Interviewer: A tryptophan on a strand marks this site on MepB, a Leuconostoc protein.

The target is MKSLKIINRVETNVLGMSVSGVTLEVQNSEYEGMTLQLGDHLVRARLAKKTPTKQGYFVVCWEKNCQNKNQPFTVENSPERLLVNITDGEQSGQFVFSKSILVRKSILSHDDVVGKMAFRVYPSWESNLNQTAKKTQDWQMPYFIDCSQSVLDKNKIAKLF

The starting 88-residue minibinder is SKPKKDMTPAERKARLAELRIRLPLMKGSLPDAKAMVALLTAALAAGKGSDEDQDDLDAMKIALEFEIVALKPMIPEAKAEIAELEAQ

Backbone model:
């Protein structure tokens, strides 16, 4: 799995975190959807896909409800981290989003606010973005680890946990 | 999924049980995804929400379009595999 290669490079090799309790999401297999334990942290993971005909990528963050319909995740039933992995040719990277930013951006359903079943992500290698995409990239960059670099920033990665 | 003939009897039974659960879910999911694409298409045409919200609505529509494209061949493939496994 592409997601586990990135997790091994970042969380395992840089931070020494153990990987256990991998639970695959059958209905999200094309997005490598899973939950897993990274050291003491329960996380959800997704593999982003290239957005057709547009710059950037999209992330699917839905589950099936009891009526077999797609719905956003809720804050109550979500882990403290969402890892969004990207691999695109020679470029790769990982966003480590906290639950708090996912709530602030209304990606997770909270109180009376309905969340998002998908959202856009823009890694550091995306350039010449329109104004809206650039604003999105700007709030996402604090959570981004560019894995295309030969040396990863251990202090930044550690602070995301 | 390629070499069904290499499966043990226990593996075949488990695969058949899995497919019998998944097939009705896929058949229900296809019209639901199509209906949501229609709703999102209308919402995008109406210009609802912030510019970032509209970008995320577009991402949701794209994700559902991928689901539709994936489900269309998966449903007949699952029916065919069930039939093969039941014949054994």
């Amino acid at each position: 799995m592409k997601s586990l290669k990135i997790i091994n490079r970042v969380e395992t090799n840089v931070l020494g975190m153990s990987v256990s309790g991998v639970t695959l999401e059958v209905q999200n297999s094309e997005y490598e959807g899973m939950t897993l334990q990274l050291g003491d942290h329960l996380v959800r993971a997704r593999l982003a896909k290239k957005t057709p005909t547009k710059q950037g990528y999209f992330v699917v963050c839905w589950e099936k409800n009891c009526q077999n319909k797609n719905q956003p995740f809720t804050v109550e039933n979500s882990p403290e981290r969402l890892l969004v992995n990207i691999t695109d040719g020679e470029q790769s990277g990982q966003f480590v989003f906290s639950k708090s930013i996912l709530v602030r951006k209304s990606i997770l359903s909270h109180d009376d606010v309905v969340g998002k079943m998908a959202f856009r992500v823009y890694p550091s290698w995306e350039s010449n973005l329109n104004q809206t995409a650039k604003k999105t990239q700007d709030w996402q960059m604090p959570y981004f680890i560019d894995c295309s670099q030969s040396v990863l920033d251990k202090n930044k990665i550690a602070k995301l946990f | 999924s390629k070499p069904k003939k290499d499966m043990t009897p226990a593996e075949r039974k488990a695969r058949l049980a899995e497919l019998r659960i998944r097939l009705p879910l896929m058949k229900g999911s296809l019209p639901d995804a199509k209906a949501m694409v229609a709703l999102l298409t209308a919402a995008l045409a109406a210009g609802k929400g912030s510019d970032e919200d509209q970008d995320d609505l577009d991402a949701m529509k794209i994700a559902l379009e991928f689901e539709i494209v994936a489900l269309k061949p998966m449903i007949p493939e699952a029916k065919a595999e069930i039939a093969e496994l039941e014949a054994q």

What supports the comparisons?

Designer: Structures and outcomes alike are computed, and none has been measured. Binder helix 2 lies across the target's W62, F58 and A118, amid lysines and an arginine, while helix 1 reaches target N68.

Interviewer: What happens with A63Y and F66M in helix 2?

Designer: A63 rests against target F58 and W62, and F66 against target P52 and F58. Predicted binding is far weaker. The tyrosine reaches target N28, Y31 and V60, but helix 1 loses contacts. Its bulk may displace the binder, though the changes are confounded.

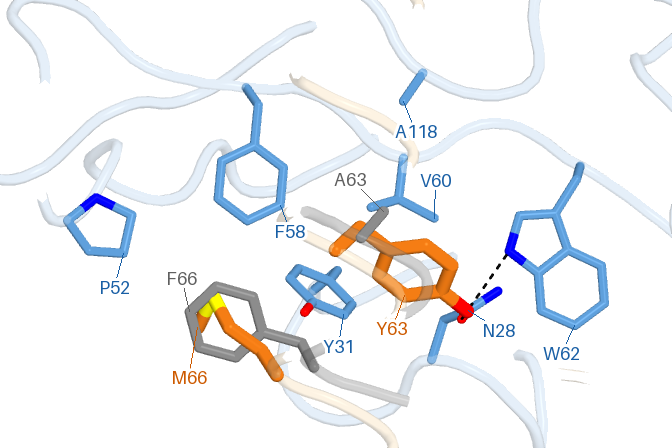
A63Y and F66M near target F58 and W62, with old side chains gray, new ones orange and target residues blue. These views use one predicted model apiece and draw its polar contacts as dashes; the text counts only contacts that most of the models share.

Interviewer: From the start again, what about I62K?

Designer: The isoleucine touches target P52 and F58. This ranks far worse. No reliable pose emerges, perhaps because lysine's charge suits that nonpolar patch poorly.

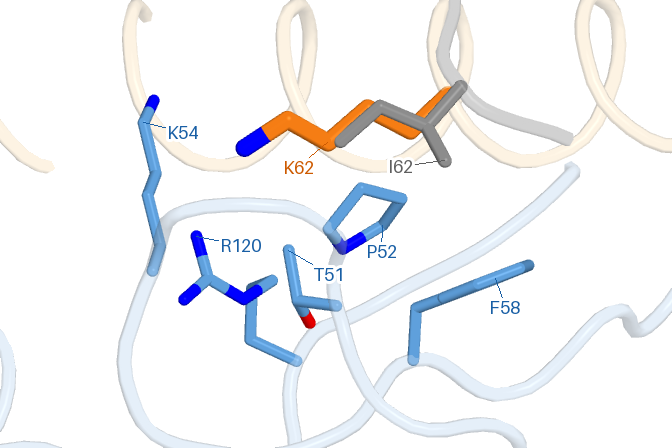
I62K laid onto the earlier pose, near target P52 and F58.

Interviewer: And E52G with D56E?

Designer: E52 hydrogen-bonds to target T136 and W139; D56 meets target K116, F119 and the R120 backbone. Predicted affinity is lower. G52 only grazes target T132, and E56 retains just K116. Glycine may loosen helix 2, but either change could be responsible.

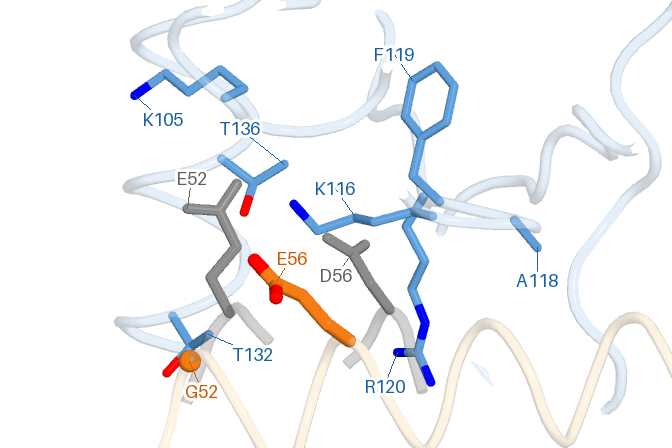
D56E and E52G near target K116, R120 and T136.

Interviewer: In helix 1, how does R22W fare?

Designer: The arginine leans on target V26. The ranking hardly moves. Tryptophan finds no lasting partner, suggesting that contact is dispensable.

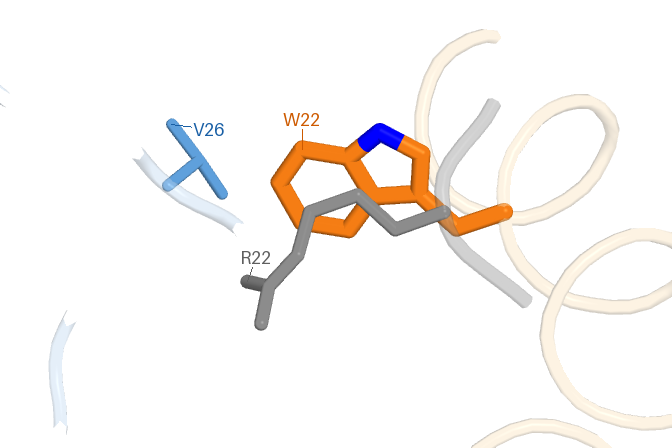
R22W beside target V26.

Interviewer: What about L25S with D56W?

Designer: L25 touches target N68 and bonds to it through its backbone; D56 salt-bridges target K116. Predicted binding is similar, so the start remains the incumbent. Serine adds a hydrogen bond to N68, and tryptophan lies against K116. The salt bridge seems optional, unless the changes offset each other.

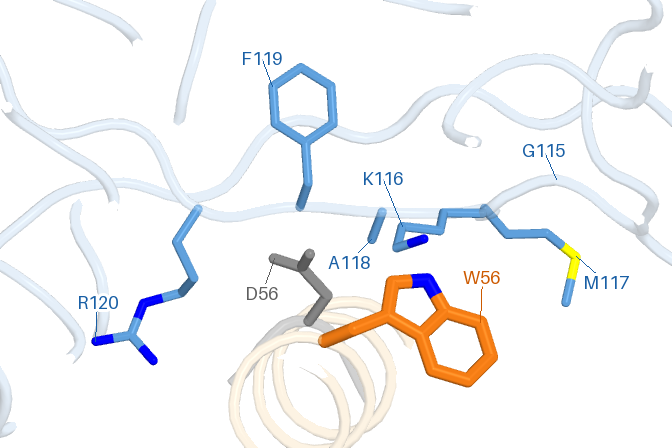
D56W near target K116 and F119.

Interviewer: What does G28Q do?

Designer: This helix 1 glycine only brushes target N68. Predicted affinity is higher, making this the incumbent. Glutamine rests against N68 and hydrogen-bonds to it and the target's Q67 backbone, apparently spanning a gap that glycine leaves open.

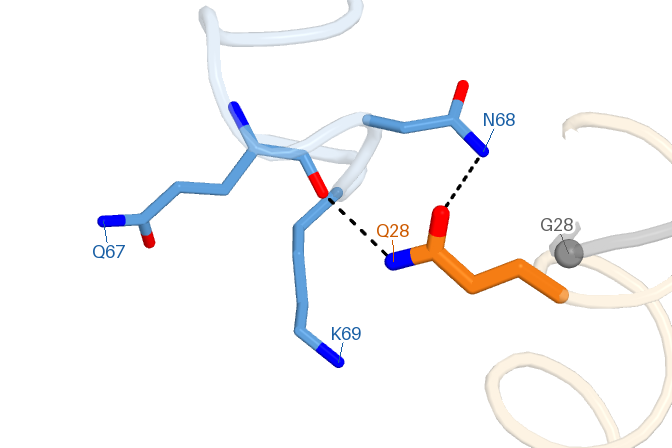
G28Q beside target Q67 and N68.

Interviewer: How about A59V with P73R?

Designer: A59 sits on target A118, F119 and R120, while P73 has no consistent partner. The pair ranks better and is carried forward. Valine also reaches target F58, and arginine salt-bridges target E30. Fuller packing, charge pairing or removing a helical proline could each help; this step cannot separate them.

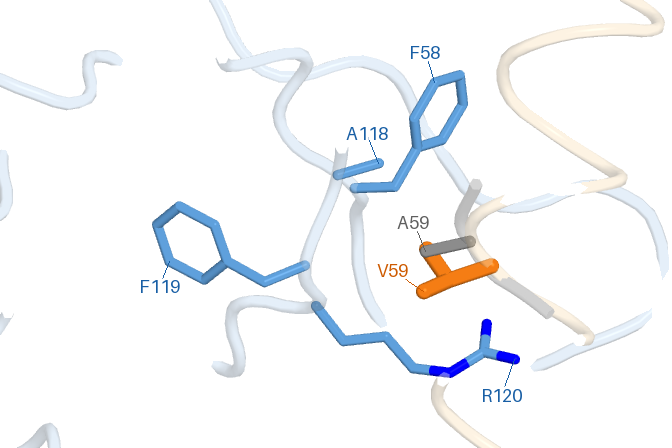
A59V among target F58, A118, F119 and R120.

Interviewer: And A35M, in helix 1?

Designer: The alanine makes no stable target contact. Predicted affinity stays level, so A35 remains. Methionine makes none either, probably being too distant.

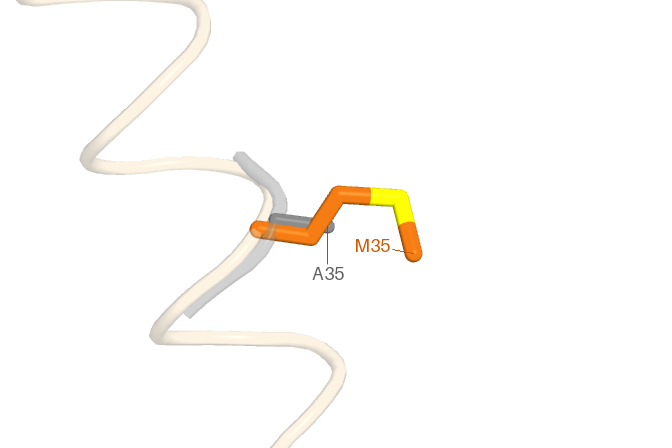
A35M, with no target residue close enough to draw.

Interviewer: What comes of L64Y?

Designer: This helix 2 leucine lies against target W62. Predicted binding is stronger, and Y64 joins the incumbent. It keeps W62 and extends to target N70, so the broader ring plausibly covers the strand surface better.

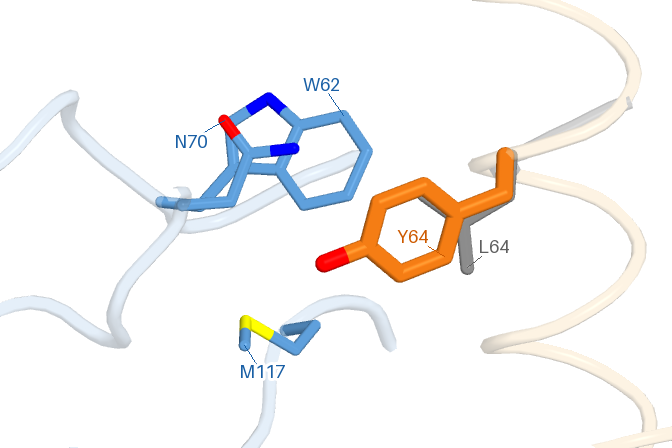
L64Y near target W62 and N70.

Interviewer: What about V59L?

Designer: Valine contacts target F58, A118, F119 and R120. The variant ranks about the same and is set aside. Leucine meets the same residues, suggesting spare room but no reward for filling it.

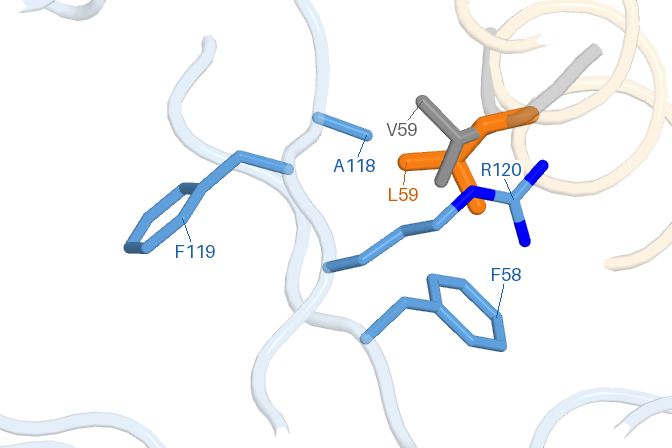
V59L near target F58 and R120.

Interviewer: And V59Q, replacing that same valine?

Designer: Predicted affinity is essentially unchanged, so valine stays. Glutamine keeps those partners and hydrogen-bonds to target R120, perhaps just repaying the cost of taking its amide out of water.

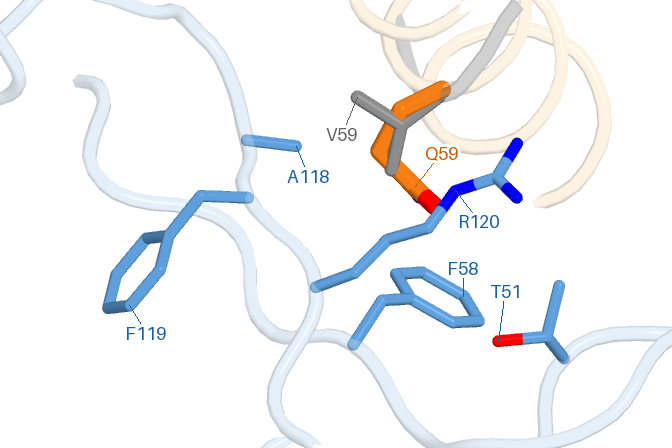
V59Q near target F58 and R120.

Interviewer: How does F66M fare alone?

Designer: The ring now touches target K49, P52 and F58. Predicted binding holds steady, and F66 is retained. Methionine keeps only F58, which may suffice. That points to A63Y as the earlier pair's problem, although the background differs.

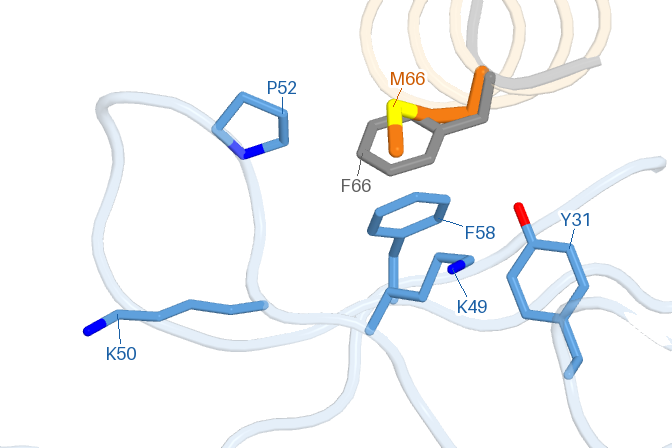
F66M near target K49, P52 and F58.

Interviewer: What happens with V59W?

Designer: Valine nestles between target F58 and the strand from A118 to R120. Predicted affinity is far lower. Tryptophan reaches target K54 but loses A118 and F119, while binder D55 loses its salt bridge to R120. The ring probably exceeds the space that leucine and glutamine fit.

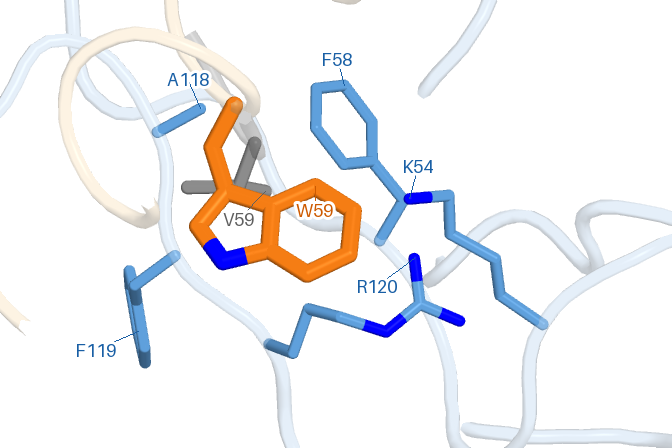
V59W near target K54, F58 and R120.

Interviewer: And D51N?

Designer: The aspartate just skims target T132. The ranking is comparable, leaving the incumbent in place. Asparagine is equally peripheral, so the charge seems unimportant.

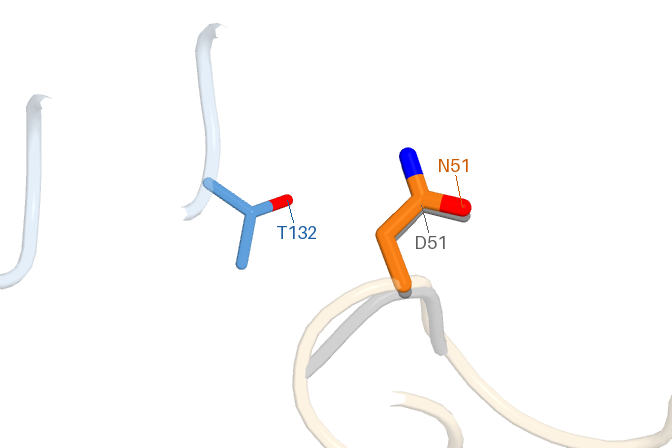
D51N beside target T132.

Interviewer: What does E67R do?

Designer: The glutamate lies on target W62, salt-bridges target K64 and hydrogen-bonds to target N70. Predicted binding is weaker. Arginine keeps W62 but turns to target E30 and the Q27 backbone, and binder R73 loses E30. The reversal likely sacrifices a good charge pair and competes for another.

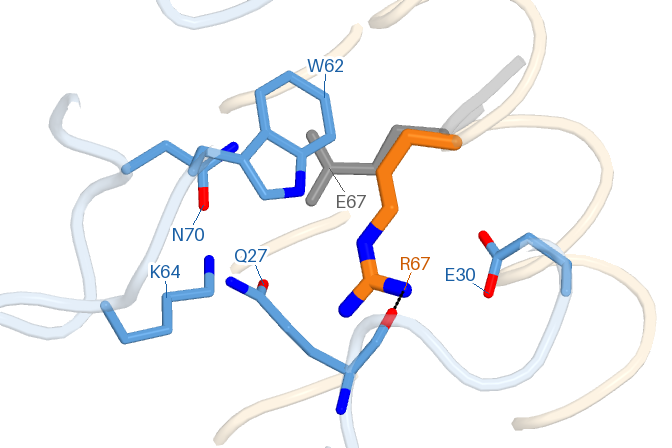
E67R among target E30, W62, K64 and N70.

Interviewer: How about Q28E?

Designer: Glutamine touches and hydrogen-bonds to target N68. Predicted affinity is much the same, so Q28 stays. Glutamate preserves the hydrogen bond, which may matter more than charge.

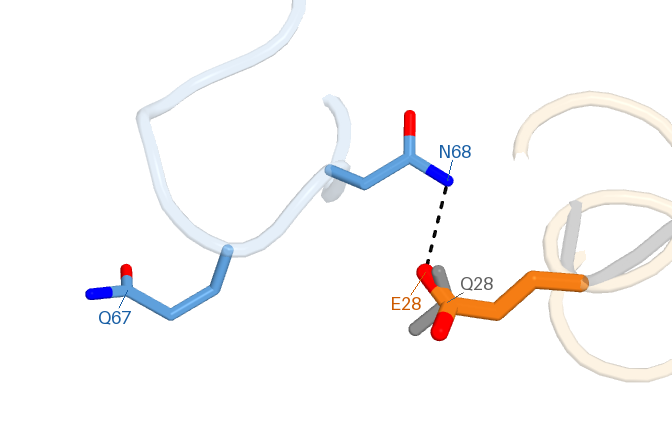
Q28E beside target Q67 and N68.

Interviewer: And D58E?

Designer: The aspartate pairs with target K54 and R120. This ranks level and is not adopted. Both salt bridges persist, presumably because these flexible partners accommodate the longer acid.

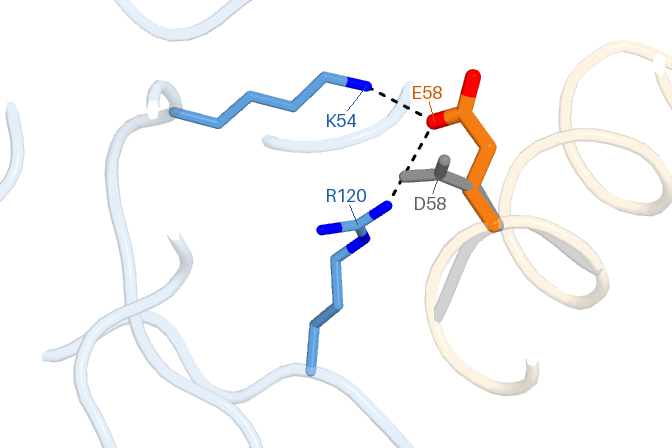
D58E near target K54 and R120.

Interviewer: What about E52T?

Designer: In the incumbent, E52 salt-bridges target K135. Predicted binding scarcely shifts, and glutamate remains. Threonine merely grazes target T132, suggesting the bridge contributes little.

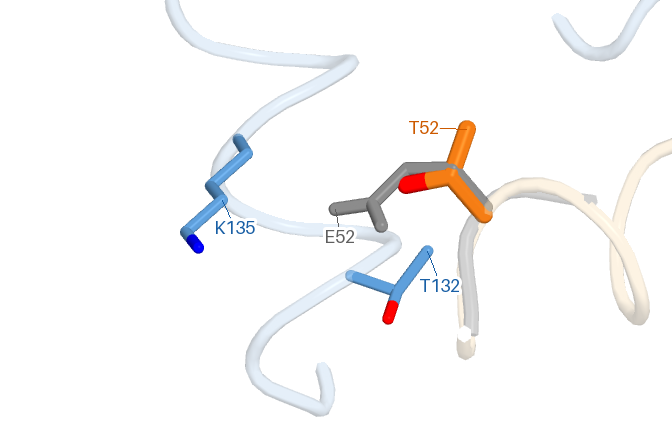
E52T near target T132 and K135.

Interviewer: Which design ranks best overall?

Designer: The one carrying G28Q, A59V, L64Y and P73R. It ranks far better than the start, with a confidently predicted interface.

Its sequence is SKPKKDMTPAERKARLAELRIRLPLMKQSLPDAKAMVALLTAALAAGKGSDEDQDDLDVMKIAYEFEIVALKRMIPEAKAEIAELEAQ

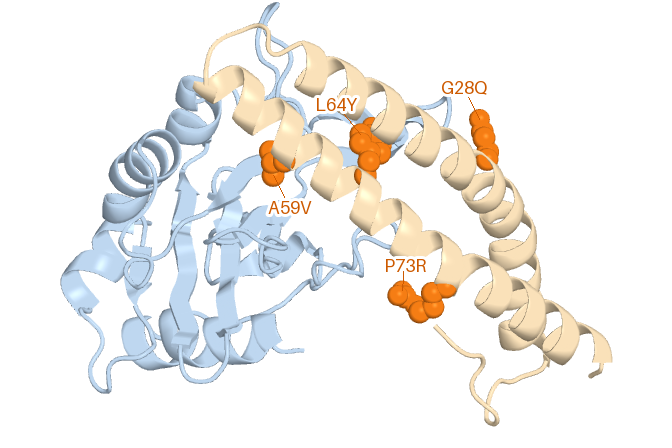
The final complex, with the target pale blue, the binder pale orange and the changed side chains as orange spheres.

Interviewer: What does this target want from a binder?

Designer: The predictions favor a nonpolar helix face over target F58 and W62: isoleucine at binder position 62, tyrosine at 64, probably something small at 63, and phenylalanine or methionine at 66. Position 59 accepts valine, leucine or glutamine.

Around that core, they favor a hydrogen-bonding side chain at 28 for target N68, acids at 58 and 67 facing the target's positive charges, and possibly arginine at 73 for target E30. Binder positions 22, 35 and 51 appear forgiving. They disfavor lysine at 62, arginine at 67, and large rings at 59 and probably 63.